Student: What is the target?

Tutor: A Streptomyces protein of the carboxymuconolactone decarboxylase family. The site combines a loop with neighbouring helices.

Student: The target sequence is: MTDRQRELIILRTAHRRGGSFVYDRHRAIAGSCGLDTRETAATAQALGEHPWADGELALLEASDALAAGEPLPQPLWDRLAGELPPEQLIELLILTGQCATMCATLGALHTPPDGGRTLSDGDSP

The starting binder, an antibody Fv, is: VH: QVQLKESGPGLVQPSQTLSLTCTVSGFLLARYNMNWVRQATGRGLEWMGGVWVDGKTKYNSALKSRLTITRDTSKSQVFLKMHSLQSEDTATYYCARLVDNKDEGRVLYSAWGQGTTVTVSS VL: DIQMTQSPASLSASLGETVTIECRASEDIDDSLAWYQQKPGKSPQLLIYNADFLYTGVPSRFSGSGSGTQYSLKINSLQSEDVASYFCQHGRTLPYTFGGGTKLELK

Folding the sequences together gives this model.
């Protein structure tokens, strides 16, 4: 997957999981991953409020379902399984899980979202 | 890939009721606003109406008295029913996914169906 | 209702030329303007939204400009695949309305 695709998944998963530290950190580096300011803000909005490219919309919808702990709806599964190489589908699954785990861990440790004192330097997910 | 496919009769008689189905794939219908737009030969595109994410429907006032739009999200389908057809209703009918940016009050269509041509012969 | 007036209705141009299509709204639409391309026999496709934002995958030779009631679509270095009809659309208030279209042909 591209840096842009991974960043979209991370931002969306962190938003859906309420992981403010992860979200804010990745918002700060989103420009280096090929997202402009409008696109970055749109990851925290309802998906129908921005004209996402079709391939990106599928990744964002998958991030929403996986962040909720739910199976992918059949139409979305059919799209992703037919369009992504198996290794990218696995990468999507692992990345959303890793992001969700990081959000839960930092939440349990009461990590401030705005760059206050942290228990760890979260420069990497 | 995202696909929107309109289906319905190609030829109808005046005064009959038009029924169209838009079948979508590649995205979760329930999460997006869906509209119907038609294009008559020699005229521009005309917004007919739509169904929004919250289930509310909105219609062009010129068509409201004879137009019903519904959806079945479990089947990934949007429906159009229009009564009392006239020759002026001859057009290509599109379903389209509406992007509605509530913070900016701006809309656009990010995906369009292939269109289905309906001819009302007299 | 907001009326969208598009000009010219038709346009002939040569490969490599720069062309401009105009769109006027009957009242201020606050950059709530989209441009669509419709190739012969196909459905419309989004080119530009919010007056000047290029949709993903659209060639950079397309650009949008304008504000208030007056908007333009520019195509630099015209290519053969640009033969199409072009429509503007406001999304400010219901009903959403479209311009009458501009048919672009090669000379």
């Amino acid at each position: 997957m591209t840096d842009r695709q991974r960043e979209l998944i991370i931002l969306r998963t962190a938003h859906r999981r309420g992981g403010s530290f992860v979200y804010d950190r990745h918002r700060a580096i989103a420009g280096s991953c090929g997202l402009d300011t409008r696109e970055t803000a749109a990851t925290a909005q309802a998906l129908g409020e921005h004209p996402w490219a079709d391939g990106e919309l599928a990744l964002l919808e998958a991030s929403d379902a996986l962040a909720a702990g739910e199976p992918l709806p059949q139409p979305l599964w059919d799209r992703l399984a037919g369009e992504l190489p198996p290794e990218q589908l696995i990468e999507l699954l692992i990345l959303t899980g890793q992001c969700a785990t990081m959000c839960a861990t930092l939440g349990a440790l009461h990590t401030p979202p705005d760059g206050g004192r942290t228990l760890s330097d979260g420069d990497s997910p | 890939q995202v696909q929107l496919k309109e289906s319905g009769p190609g030829l109808v008689q005046p005064s009959q009721t038009l029924s169209l189905t838009c079948t979508v794939s590649g995205f979760l219908l329930a999460r997006y606003n869906m509209n119907w737009v038609r294009q008559a030969t020699g005229r521009g595109l005309e917004w007919m109406g739509g169904v929004w994410v919250d289930g509310k429907t909105k219609y062009n006032s010129a068509l409201k008295s004879r137009l019903t739009i519904t959806r079945d999200t479990s089947k990934s389908q949007v429906f159009l029913k229009m009564h009392s057809l006239q020759s002026e209703d001859t057009a290509t009918y599109y379903c389209a996914r509406l992007v509605d940016n509530k913070d900016e009050g701006r809309v656009l269509y990010s995906a369009w169906g292939q269109g289905t041509t309906v001819t009302v012969s007299s | 209702d907001i009326q969208m007036t598009q000009s010219p209705a038709s346009l002939s141009a040569s490969l490599g030329e720069t062309v401009t299509i105009e769109c006027r709204a009957s009242e201020d639409i606050d950059d709530s303007l989209a441009w669509y391309q419709q190739k012969p026999g196909k459905s419309p496709q989004l080119l530009i939204y919010n007056a000047d934002f290029l949709y993903t995958g659209v060639p950079s030779r397309f650009s949008g400009s304008g504000s208030g009631t007056q908007y333009s679509l520019k195509i630099n270095s015209l290519q053969s695949e640009d033969v199409a009809s072009y429509f503007c659309q406001h999304g400010r208030t219901l009903p959403y309305t479209f311009g009458g279209g501009t048919k672009l042909e090669l000379k």

Tutor: Numbering runs sequentially along each chain. Binder residues are marked heavy or light, and the rest are the target's. All structures and binding changes here are computed, with none confirmed by measurement.

Student: Heavy Phe27 grazes Leu57 and Glu61, heavy Val99 packs against Glu49, His50 and Pro51, heavy Glu104 pairs with Arg38, and light Tyr55 rests on Pro51. Would heavy p.Phe27Met, p.Val99Ile and p.Glu104Gly with light p.Tyr55Gly bind less well than the start?

Tutor: Yes, less well, by prediction, so the start remains our reference. Heavy Ile99 shifts toward Gly48, and both glycines lose their contacts. The missing salt bridge and packing may matter, but no mutation is isolated.

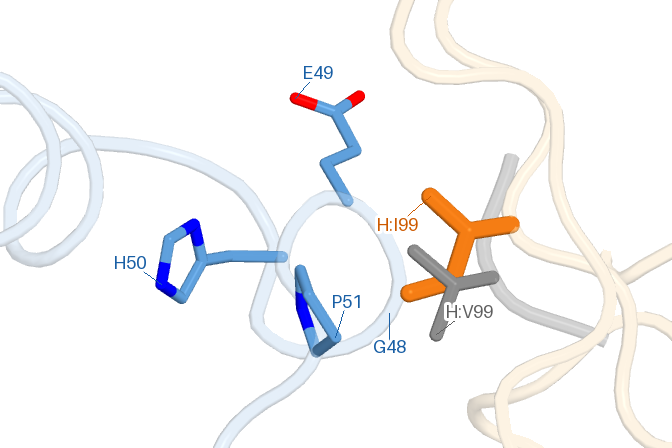
Heavy p.Val99Ile beside Gly48 to Pro51, with the old side chain gray, the new orange and the target blue. Dashes in these pictures mark polar contacts in a single prediction; the discussion ignores those that don't recur across predictions.

Student: Light Phe53 lies against Arg38. Say we engineer light p.Phe53Gln: gain, loss or no real change?

Tutor: No real change is predicted, and the reference stays. Glutamine only brushes Arg38, suggesting the ring contributes little.

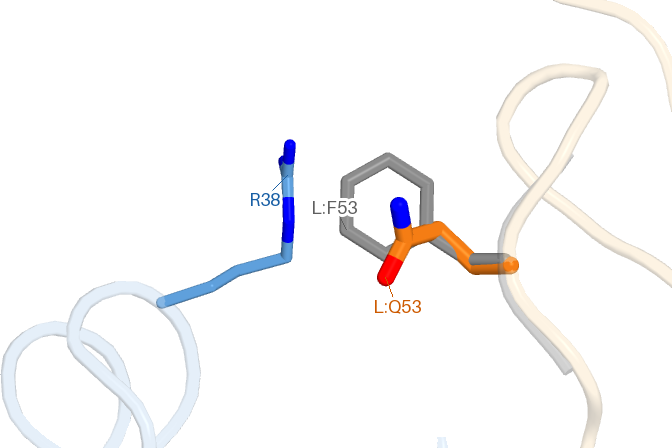
Light p.Phe53Gln beside Arg38.

Student: Heavy Tyr32, in CDR-H1, hydrogen-bonds to Glu61 and packs against it, Leu47, Gly48 and Leu57. Would heavy p.Tyr32Asn hurt the grip?

Tutor: No, it should improve the modelled grip, and this becomes the reference. Asparagine keeps the hydrogen bond, while heavy Asn101 gains packing on Glu49 and heavy Arg106 bonds to Gln45 and the Glu49 backbone. Less bulk may let CDR-H3 settle against the target loop.

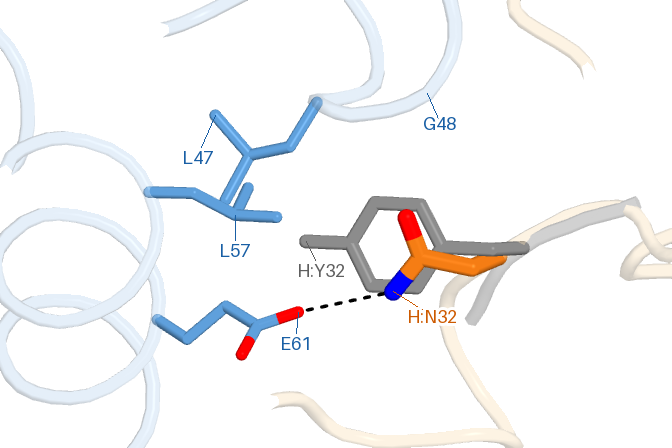
Heavy p.Tyr32Asn among Leu47, Gly48, Leu57 and Glu61.

Student: Heavy Asn101 hydrogen-bonds to Gln45 and leans on Glu49. What is the net effect of heavy p.Asn101Tyr?

Tutor: A large predicted loss. Tyrosine packs against Glu49 and Pro51, but the Gln45 bond disappears, as do both heavy Arg106 bonds. The ring probably displaces a polar network.

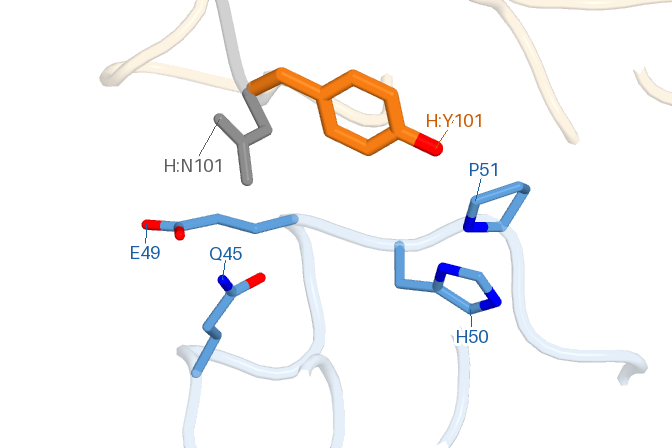
Heavy p.Asn101Tyr near Gln45, Glu49 and Pro51.

Student: Heavy Gly26 bonds through its backbone to Arg79, and light Thr56 touches Ala53. Heavy Val99 and Arg106 hold the loop around Glu49. Would heavy p.Gly26Gln, p.Val99Phe and p.Arg106Asn with light p.Thr56Met bind less well?

Tutor: Yes, far less well in the prediction. No reliable placement emerges, so contacts cannot explain it.

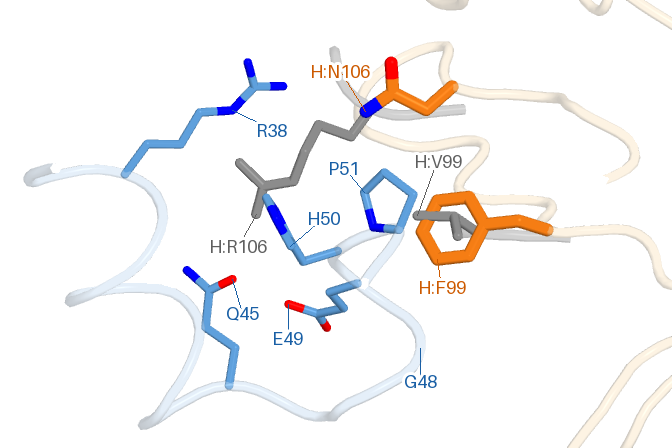
Heavy p.Val99Phe and p.Arg106Asn near Arg38, Gln45 and Gly48 to Pro51.

Student: Heavy Arg31 sits near the like-charged Arg16, heavy Glu104 skims Gln45, light Tyr49 meets Pro51, and light Phe53 meets Arg38. Gain, loss or no change with heavy p.Arg31Ser and p.Glu104Lys plus light p.Tyr49Trp and p.Phe53Tyr?

Tutor: A predicted gain, and all four enter the reference. Heavy Ser31 hydrogen-bonds to Glu61, light Trp49 covers His50 and Pro51, and light Tyr53 bonds to Arg38. Heavy Lys104 makes no lasting contact, and heavy Arg106 loses its bonds. Less repulsion and broader packing could both help, though this variant cannot separate them.

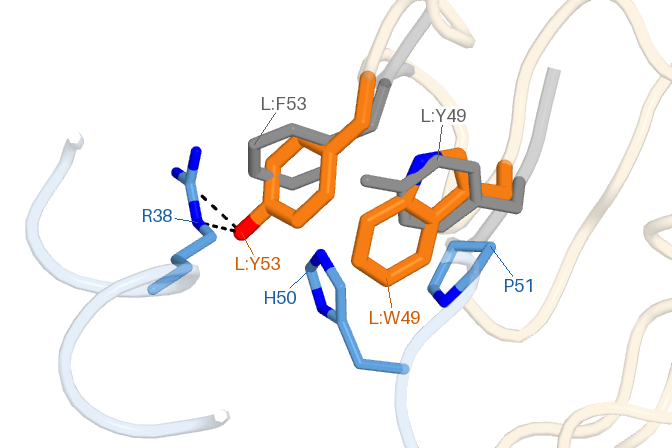
Light p.Tyr49Trp and p.Phe53Tyr beside Arg38, His50 and Pro51.

Student: Heavy Gly26 has that backbone bond to Arg79. Would heavy p.Gly26Glu hurt the grip?

Tutor: Yes, predicted binding weakens sharply. Glutamate forms a salt bridge with Arg79 but approaches the acidic Asp54 and Glu83. Heavy Arg97 loses its salt bridge to Asp54, and heavy Ser31 its Glu61 bond. Crowding and repulsion probably outweigh the new pairing.

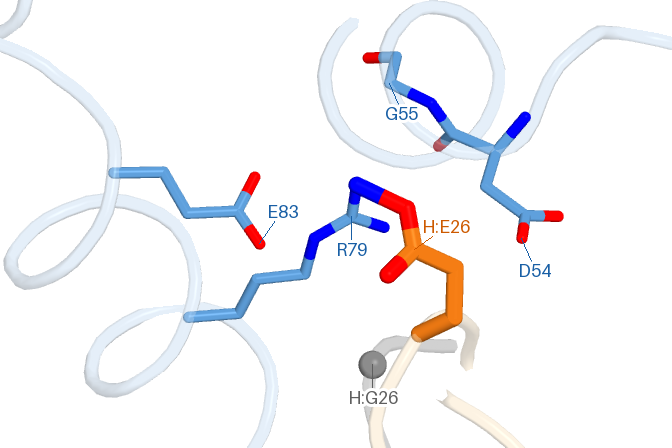
Heavy p.Gly26Glu among Asp54, Arg79 and Glu83.

Student: Light Tyr53 packs against Arg38 and hydrogen-bonds to it. What is the net effect of light p.Tyr53Ala?

Tutor: Essentially none is predicted, so tyrosine stays. Alanine hardly reaches Arg38. As with glutamine, that contact looks dispensable.

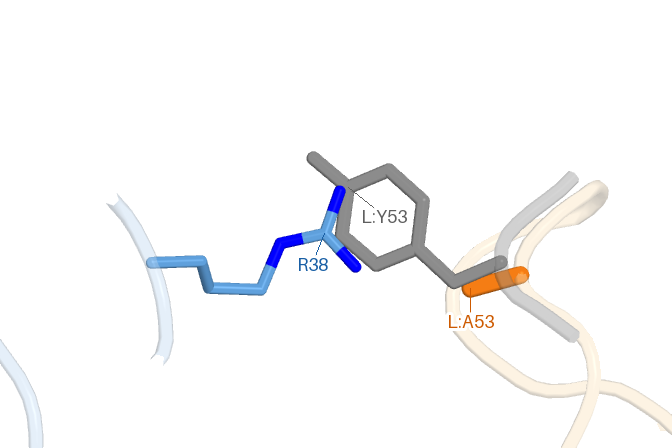
Light p.Tyr53Ala beside Arg38.

Student: Heavy Leu28 nestles among Glu61, Pro73, Pro75 and Leu76, with a backbone bond to Glu61. Would heavy p.Leu28Tyr bind less well?

Tutor: Yes, much less well, as modelled. The backbone bond survives, but packing shrinks to Pro73 and Leu76, and heavy Ser31 releases Glu61. The flat ring seems to fit this largely nonpolar patch poorly.

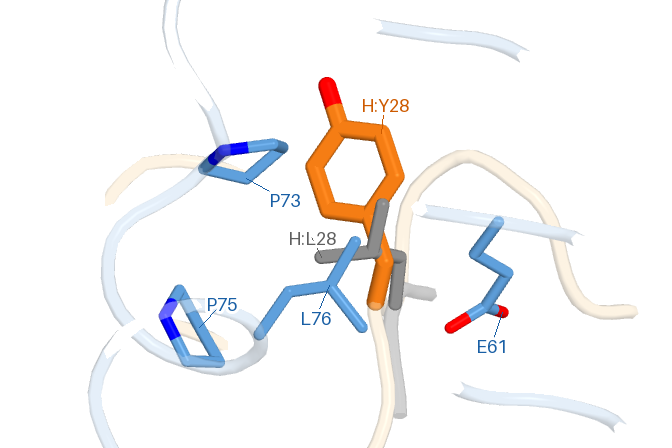
Heavy p.Leu28Tyr among Glu61, Pro73, Pro75 and Leu76.

Student: Heavy Phe27 makes only faint contact with Leu57 and Glu61. Say we introduce heavy p.Phe27Val: gain, loss or neither?

Tutor: A predicted loss. Valine packs more closely on both, yet the heavy Ser31 bond and heavy Arg97 salt bridge go. Phenylalanine may support the shape of CDR-H1.

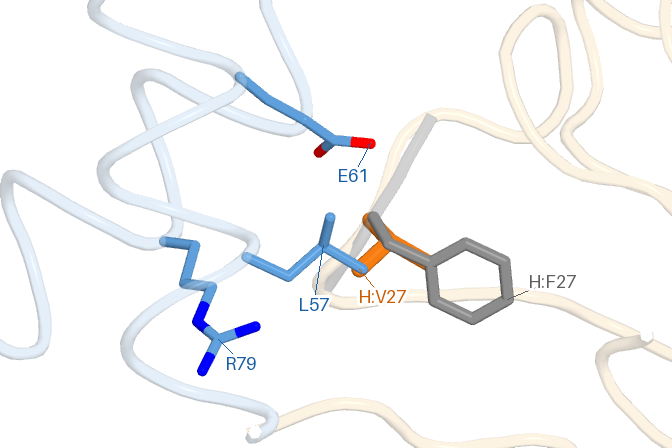
Heavy p.Phe27Val near Leu57, Glu61 and Arg79.

Student: Would heavy p.Leu28Gly, removing the side chain that meets the two prolines and Leu76, hurt the grip?

Tutor: Yes, the predicted weakening is large, and the binder has no dependable position. Glycine presumably leaves the patch uncovered and loosens CDR-H1.

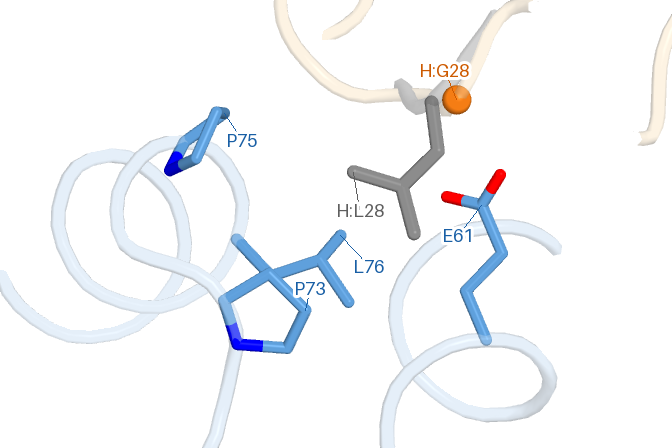
Heavy p.Leu28Gly, laid onto the earlier pose, near Glu61, Pro73, Pro75 and Leu76.

Student: What is the net effect of heavy p.Gly26Asn, at the glycine bonded to Arg79?

Tutor: A net loss in computed binding. Asparagine keeps that bond and adds one to Asp54, but heavy Arg97 again loses Asp54 and heavy Ser31 loses Glu61. Even a neutral side chain seems to intrude, with glutamate's charge perhaps adding to the cost.

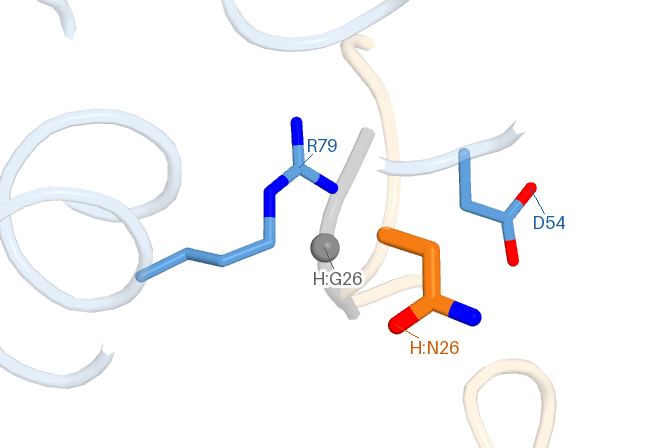
Heavy p.Gly26Asn beside Asp54 and Arg79.

Student: Heavy Ser31 bonds to Glu61, heavy Asp103 brushes Gln45, and heavy Val99 and light Trp49 share His50 and Pro51. Would heavy p.Ser31His, p.Val99Tyr and p.Asp103Leu with light p.Trp49Thr bind less well?

Tutor: Yes, far less well by prediction, with no trustworthy arrangement to inspect. Both variants with an aromatic at heavy 99 behave this way, hinting at limited room, but each carries other mutations.

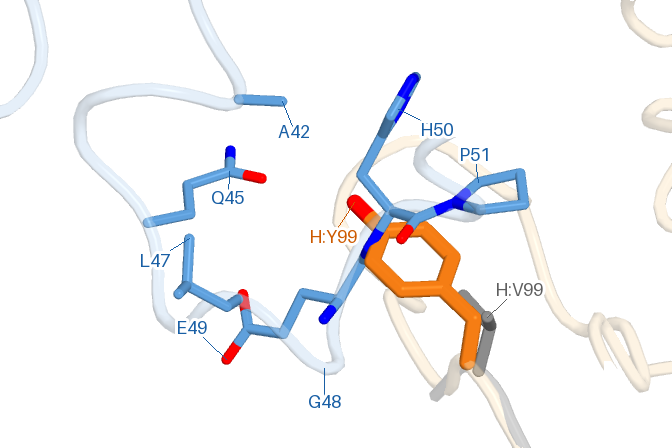
Heavy p.Val99Tyr, laid onto the earlier pose, near Gln45 and Leu47 to Pro51.

Student: Heavy Arg106 currently has no stable contact. Say we make heavy p.Arg106Tyr: gain, loss or no real change?

Tutor: A predicted gain, giving a new reference. Tyrosine lightly touches Glu49, His50 and Pro51. It may help cover the loop while removing an unpaired charge, though such faint contacts explain little.

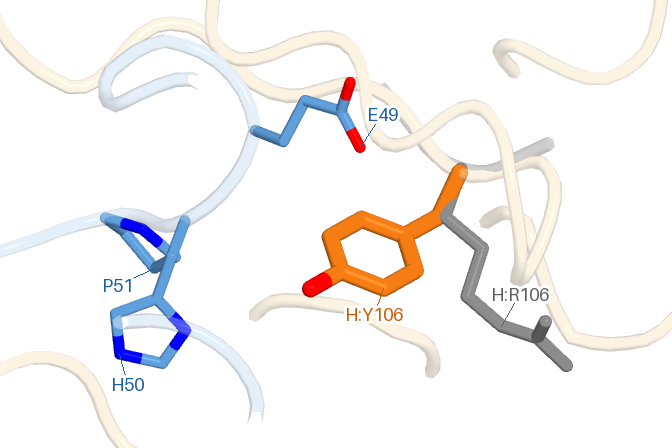
Heavy p.Arg106Tyr beside Glu49, His50 and Pro51.

Student: Heavy Leu28 still holds Glu61 and the proline patch. Would heavy p.Leu28His hurt the grip?

Tutor: Yes, severely, in the prediction. The binder shifts, histidine makes no persistent contact, and heavy Ser31 loses Glu61. A polar ring appears a poor substitute for leucine.

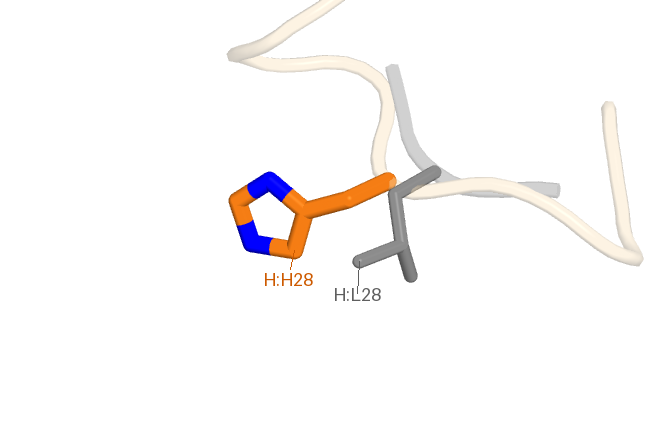
Heavy p.Leu28His, with the old binder laid onto the new pose and no target residue near enough to draw.

Student: Heavy Phe27 skims Leu57 and Glu61, heavy Leu28 covers the patch, heavy Asn32 bonds to Glu61, and heavy Lys102 lies on Glu49. What is the net effect of heavy p.Phe27Ile, p.Leu28Ile, p.Asn32Gln and p.Lys102Arg?

Tutor: A large predicted loss. Heavy Ile27 packs closer, heavy Gln32 keeps its bond, and heavy Arg102 forms a salt bridge with Glu49. However, heavy Ile28 misses Pro75 and Leu76, and the heavy Ser31 bond goes. Leucine's shape may matter, though blame cannot be assigned.

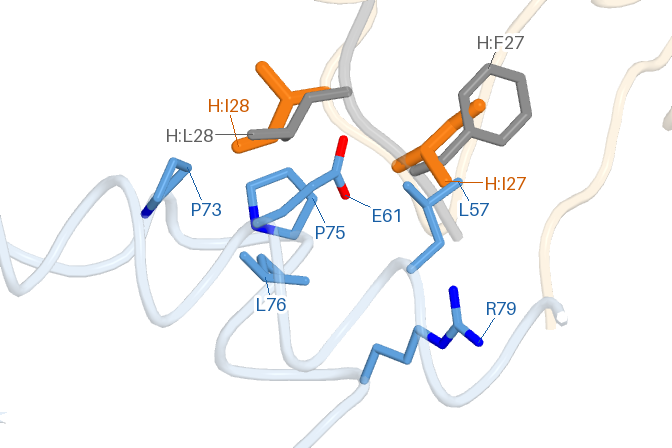
Heavy p.Leu28Ile and p.Phe27Ile near Leu57, Glu61, Pro73, Pro75 and Leu76.

Student: Heavy Ser31 hydrogen-bonds to Glu61. Would the reversion heavy p.Ser31Arg bind less well?

Tutor: Yes, less well, as computed. Despite its opposite charge, arginine merely grazes Glu61, along with Gly48. Serine's short reach seems better suited, suggesting it contributed to the earlier combined gain.

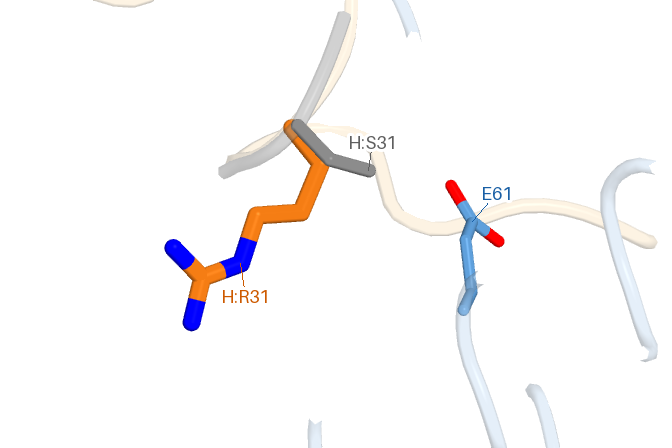
Heavy p.Ser31Arg beside Glu61.

Student: Which design is best overall?

Tutor: The one carrying heavy p.Arg31Ser, p.Tyr32Asn, p.Glu104Lys and p.Arg106Tyr with light p.Tyr49Trp and p.Phe53Tyr. It is predicted to bind far better than the start, with a confidently modelled interface: VH: QVQLKESGPGLVQPSQTLSLTCTVSGFLLASNNMNWVRQATGRGLEWMGGVWVDGKTKYNSALKSRLTITRDTSKSQVFLKMHSLQSEDTATYYCARLVDNKDKGYVLYSAWGQGTTVTVSS VL: DIQMTQSPASLSASLGETVTIECRASEDIDDSLAWYQQKPGKSPQLLIWNADYLYTGVPSRFSGSGSGTQYSLKINSLQSEDVASYFCQHGRTLPYTFGGGTKLELK

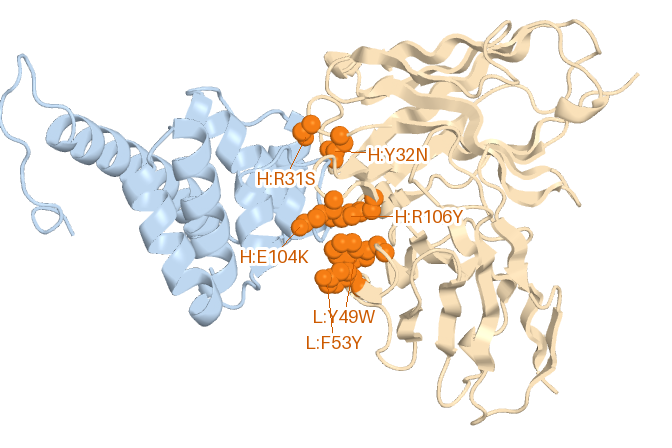
The final complex, with the target pale blue, the binder pale orange and side chains differing from the start as orange spheres.

Student: What does this target want from a binder?

Tutor: The predictions favor leucine at heavy 28 against Pro73, Pro75 and Leu76, and small polar residues at heavy 31 and 32 bonding to Glu61. They favor glycine at heavy 26 and phenylalanine at heavy 27, which seem to preserve the salt bridge from heavy Arg97 to Asp54.

Along the Gly48 to Pro51 loop, they favor asparagine at heavy 101 and tyrosine at heavy 106. Heavy Val99 and light Trp49 provide packing there, though neither is tested alone. Light 53 is tolerant. Avoid rings or glycine at heavy 28, tyrosine at heavy 101, and new contacts that cost the existing bonds to Asp54 and Glu61.